Side-chain substitutions in a minibinder for a Digenea Dyp-type peroxidase domain protein

The target is a protein from Digenea that contains a Dyp-type peroxidase C-terminal domain. Its site is a largely hydrophobic, aromatic-rich surface of beta strands with neighboring loop and helical residues. The binder has 70 residues, with five strands and a helix. All structures and binding outcomes here are computed, and none is measured.

Target sequence: MFYMASAGTENPADDDDRIEAAIDPKTGGSYVVTQKWIHNHPVIRATKEGVKEQYIGRDLKDSVELRKKPDTSHVARMVGSADFDATPKFQIVRHSQPWGTVSGDSGLFFIGYSATPVALDFMLDRMTGLGEDKKTDDLMRLTQCVTGNYWFFPSKPHLDKMVGKAGSGSSFRLWR

Starting binder sequence: GVYFLKSEKELNELMEKYSDYEILAEGYNINSNGNPVILQIVKRIKDGKEEYKTIYIEKPKDGTFTVVVI

Substitutions are always in the binder. Each variant is made from, and compared with, the running best, initially the starting design.

The first variant is L11->M/I38->K/Q40->R. Helix residue L11 rests against target W175, while on strand 3, I38 contacts target L174 and W175, and Q40 contacts L174. Predicted binding is unchanged, and the starting design is retained. M11 and R40 find no stable partner, and K38 only grazes target W151, suggesting that the original contacts contribute little.

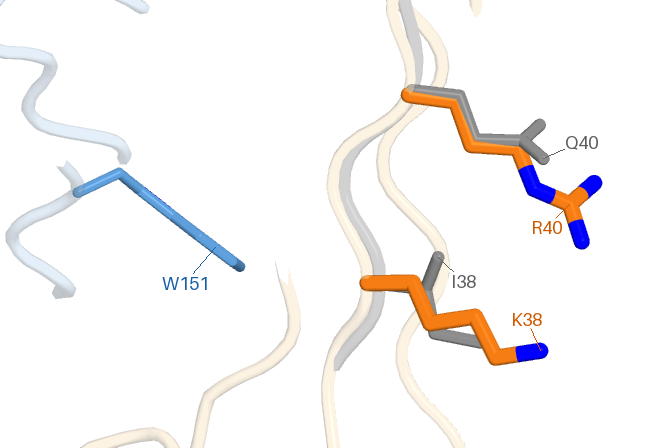
I38->K and Q40->R near target W151, with the old binder overlaid on the new pose; in close-ups, old side chains are gray, new ones orange and target residues blue. Throughout, dashed lines are the polar contacts of just the one model drawn; the text follows the consensus of the predictions, so the two can differ.

N33->G removes a loop side chain that lightly touches target V146 and T147. The calculation is indifferent, and the substitution is not kept. Glycine still brushes T147, so the asparagine appears dispensable.

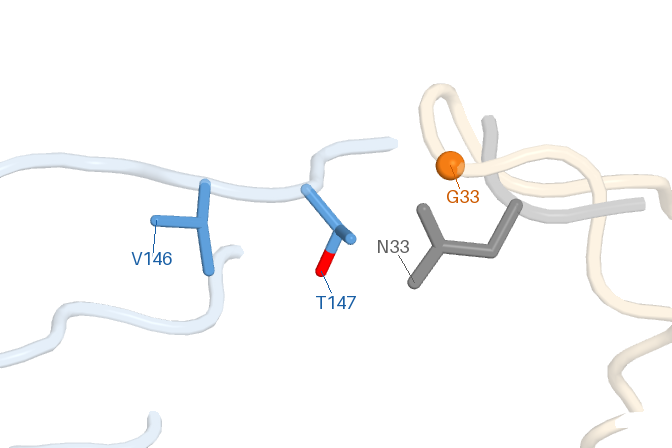
N33->G beside target V146 and T147.

In N12->H/E22->Q/L24->H, helix residue N12 has no regular partner; on strand 2, E22 forms a salt bridge with target K156 and L24 grazes target L159. The variant is an equivalent predicted binder and is set aside. H12 and Q22 make no lasting contact, and H24 just reaches target S170. The lost salt bridge may be worth little because water competes for such charges.

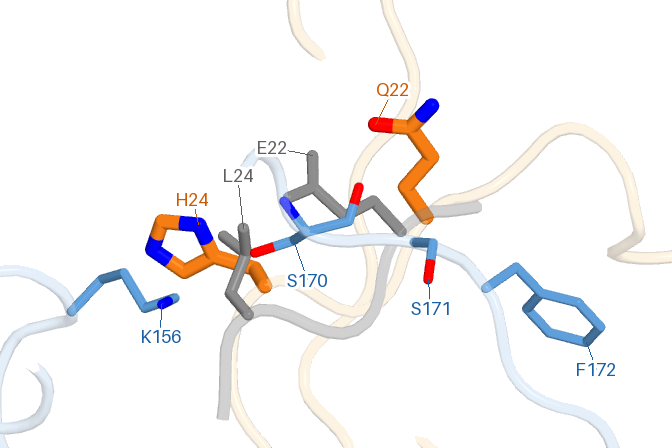
L24->H and E22->Q with target K156, S170, S171 and F172.

F65->M replaces a strand 5 ring that lies against target W175. No change in affinity is expected, and F65 stays. Methionine loses that contact, while binder N33 settles against target T147. Again, packing on W175 seems optional.

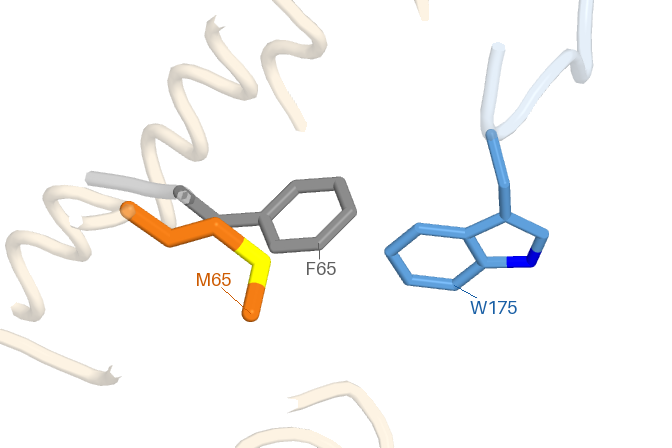
F65->M near target W175.

I23->Y/N29->W/Y56->W enlarges three strand residues. I23 skims target L174, N29 hydrogen-bonds to the backbone of target Y150 and lies against W151, and Y56 contacts target T34 and F109. Predicted binding is reduced, and the variant is dropped. No reliable pose emerges. Tryptophan at 29 may crowd the site and forfeit the hydrogen bond, but the three effects cannot be separated.

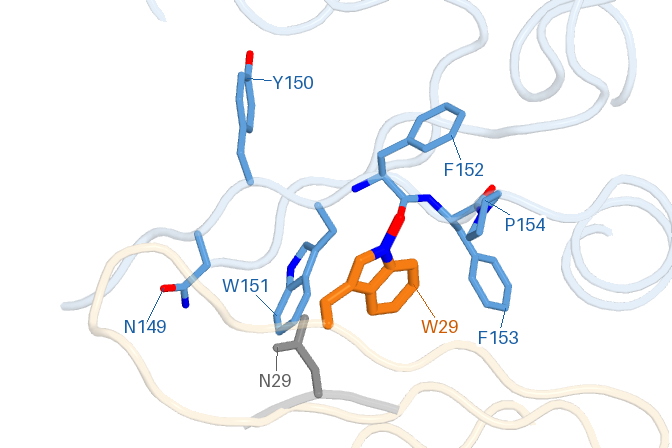
N29->W alongside target residues N149 to P154.

G1->K/N29->Y/Y56->R changes the same N29 and Y56, together with G1, which lightly touches target Q97. This variant is disfavored by the calculation and discarded. Its placement is too uncertain to assign contacts. Both variants that alter 29 and 56 fare poorly, suggesting that at least one of the original side chains matters.

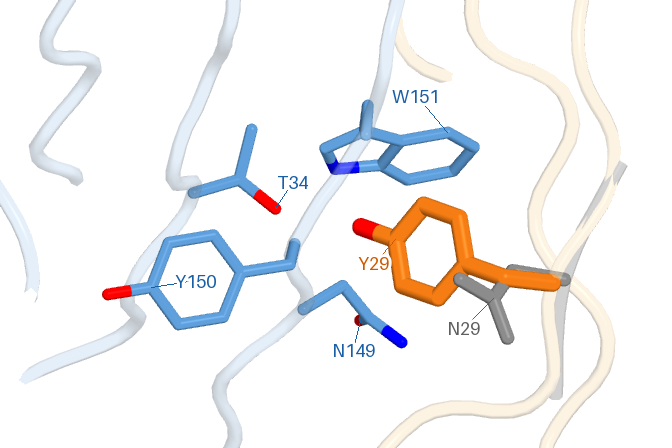
N29->Y with target T34, N149, Y150 and W151, the variant overlaid on the earlier design's pose.

I57->L alters a strand 4 residue that contacts target W175. Predicted binding stays level, so I57 remains. Leucine keeps the contact, as is reasonable for a hydrophobic side chain of equal size.

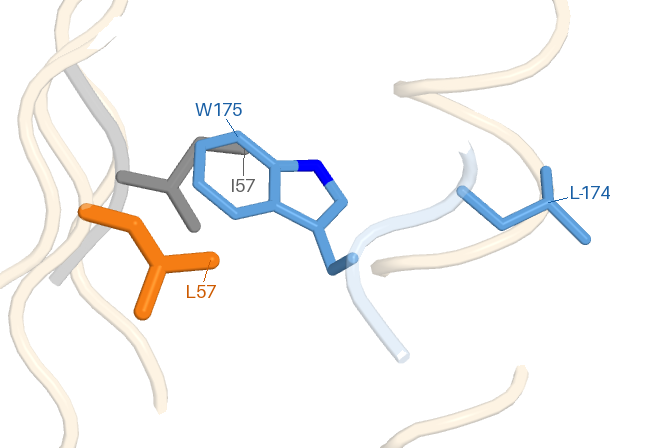
I57->L beside target L174 and W175.

Y28->V shrinks a strand 2 residue that packs against target F172 and hydrogen-bonds to the backbone of target R173. The substitution is neutral in the calculation and is not adopted. Valine loses both interactions and only brushes target W151, further suggesting that the target's C-terminal tail offers little anchorage.

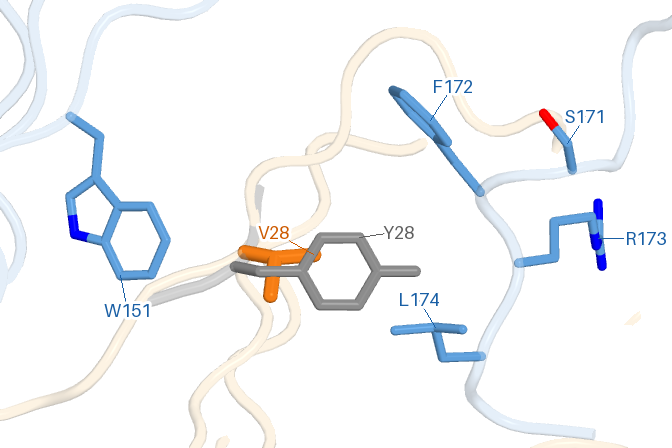
Y28->V with target W151 and S171 to L174.

E26->D/I38->M/L39->W spans strands 2 and 3. E26 grazes target F172 to L174, I38 contacts target L174 and W175, and L39 sits against target T34, W151 and F153. The result is a poorer predicted binder, which is not kept. It has no dependable pose. Since position 38 earlier tolerates lysine, overfilling the space at 39 is a plausible cause, though it is not tested alone.

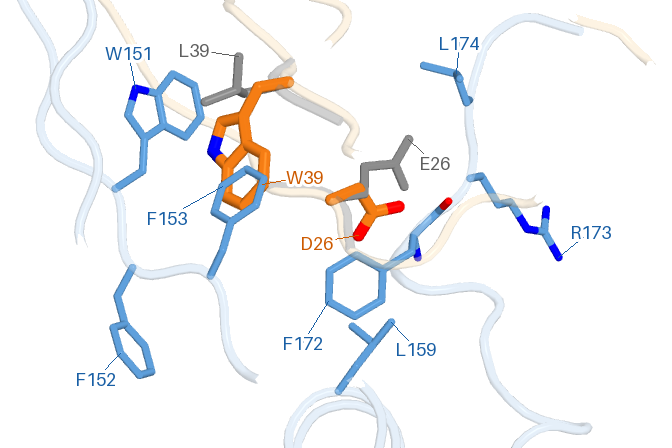
L39->W and E26->D among target W151 to F153, L159 and F172 to L174, the variant overlaid on the earlier design's pose.

T54->E lengthens a strand 4 residue that contacts target I111 and hydrogen-bonds to target Y113. Predicted binding is improved, and this variant becomes the running best. E54 hydrogen-bonds to target H95 as well as Y113, and packs against both and I111. Its longer reach probably lets the carboxylate engage the polar groups while its methylenes cover the hydrophobic surface. The pose shifts: binder Y56 gains target W151, binder L39 and Y56 leave target T34, and binder I70 leaves target H95.

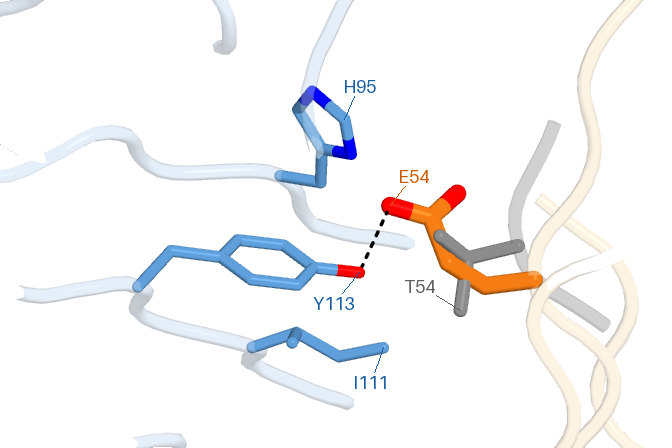
T54->E with target H95, I111 and Y113.

N31->S shortens a strand 2 residue that rests on target T147. Predicted affinity is about the same, and the running best stands. The pose moves, and serine only skims target T147 to N149, so close packing here seems inessential.

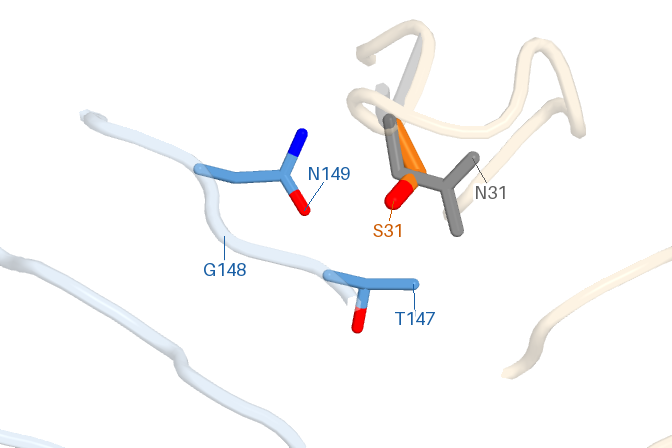
N31->S near target T147, G148 and N149, with the old binder overlaid on the new pose.

N31->D instead places a charge on the residue touching target T147, with little change in shape. It is expected to enhance affinity and is carried forward. D31 still lies against T147, and the pose shifts again. The contacts do not explain the gain.

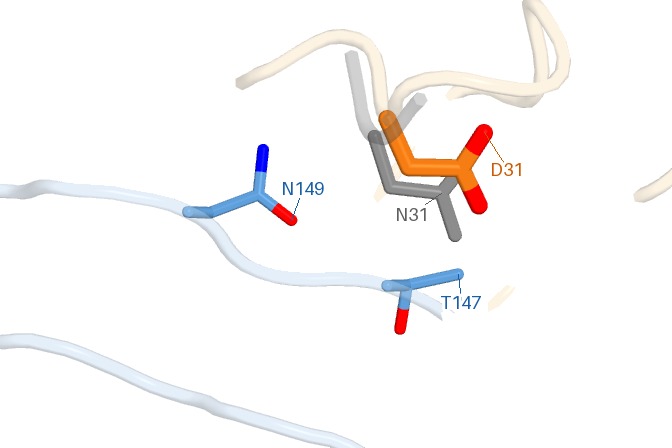
N31->D beside target T147 and N149.

N29->Y/I41->Y/V68->L enlarges residues on strands 2, 3 and 5. N29 now contacts target N149 and W151 and retains its bond to the Y150 backbone; I41 contacts target F153 and F172, and V68 contacts target Q97 and F109. The variant is expected to be a much weaker binder and is dropped. No trustworthy pose is obtained. Every variant with an aromatic residue at 29 is disfavored, consistent with crowding there, although each carries other substitutions.

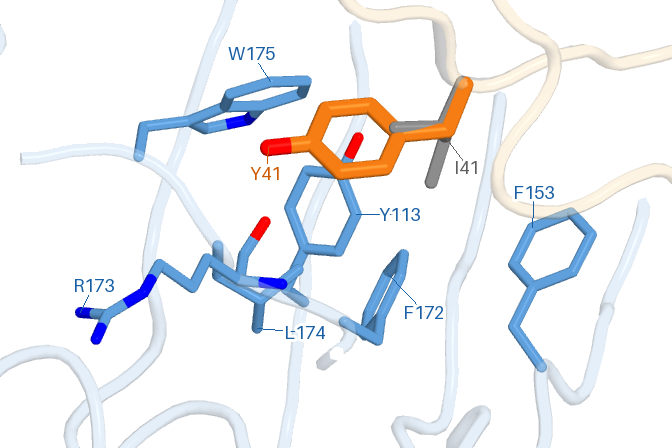
I41->Y with target Y113, F153 and F172 to W175, the variant overlaid on the earlier design's pose.

I41->L moves the branch point of the side chain that touches target F153 and F172. This is a better predicted binder and becomes the running best. L41 keeps F153 and exchanges F172 for M162 of the target helix. Binder K43 gains a hydrogen bond to target H158, while target K165 gains a backbone hydrogen bond with binder Y52 and a salt bridge with binder E54. Leucine's shape may let this helical region settle against the binder without added bulk.

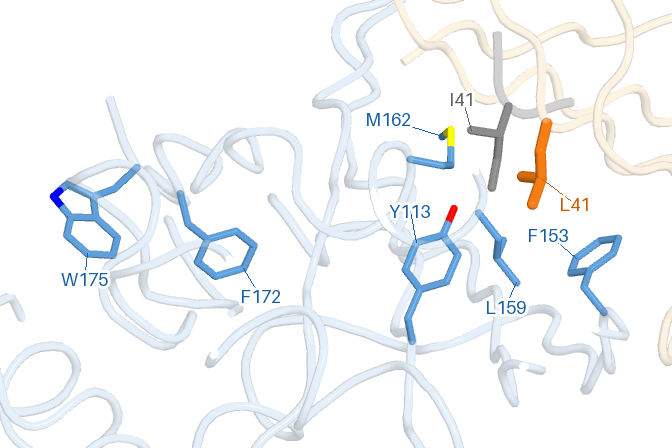
I41->L among target Y113, F153, L159, M162, F172 and W175.

A25->V/I45->T/G63->K changes A25, which faces target F153 from strand 2, and two residues without steady target contacts, I45 on strand 3 and G63 in a loop. The calculation favors the variant, and all three substitutions are kept. V25 contacts target K156 as well as F153, T45 and K63 still have no stable partner, and binder K43 loses its hydrogen bond to target H158. Fuller packing by valine is a possible explanation, but no variant isolates it.

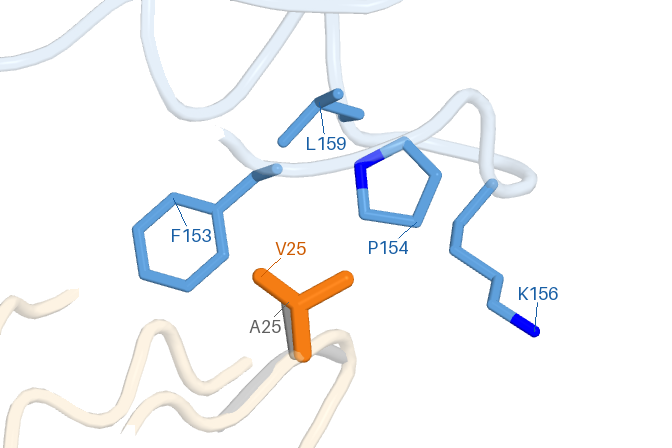
A25->V with target F153, P154, K156 and L159.

The best design overall therefore carries A25->V/N31->D/I41->L/I45->T/T54->E/G63->K. Its predicted binding is greatly improved over the start, and its interface is modelled with confidence.

Final binder sequence: GVYFLKSEKELNELMEKYSDYEILVEGYNIDSNGNPVILQLVKRTKDGKEEYKEIYIEKPKDKTFTVVVI

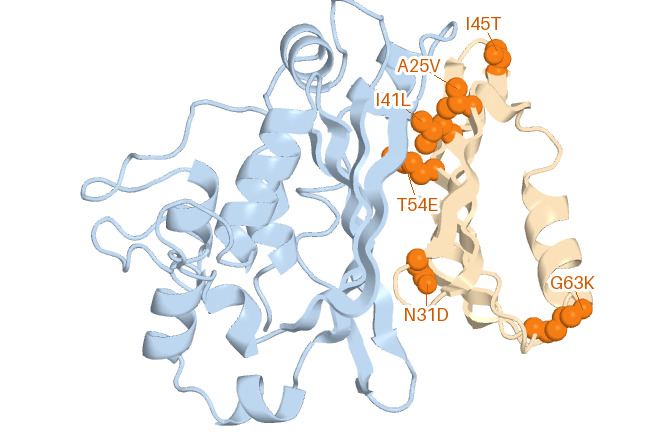
The final complex, with the target pale blue, the binder pale orange and side chains that differ from the start as orange spheres.

For this target, the predictions favor moderately sized aliphatic side chains around target W151, F153 and M162, supplied by binder V25, V37, L39 and L41. Binder Y56 covers target F109 and W151, while V2, F4, V68 and I70 cover the strand running from target H95 to T101, although none of these five is tested alone.

The favored polar residues are glutamate at binder 54, reaching target H95, Y113 and K165, and aspartate at 31, against target T147. Binder N29, I30 and S32 hydrogen-bond along target V146 to Y150. Binder E50 and E58 pair with target K161 and K36, though their value is untested.

The calculations argue against larger aromatic residues at binder 29, 39 and 41 and against tryptophan or arginine at 56, with the caveat that all occur only in combined variants. Contacts with target F172 to W175 appear not to be worth pursuing, since they can be lost without predicted cost and are absent from the final interface.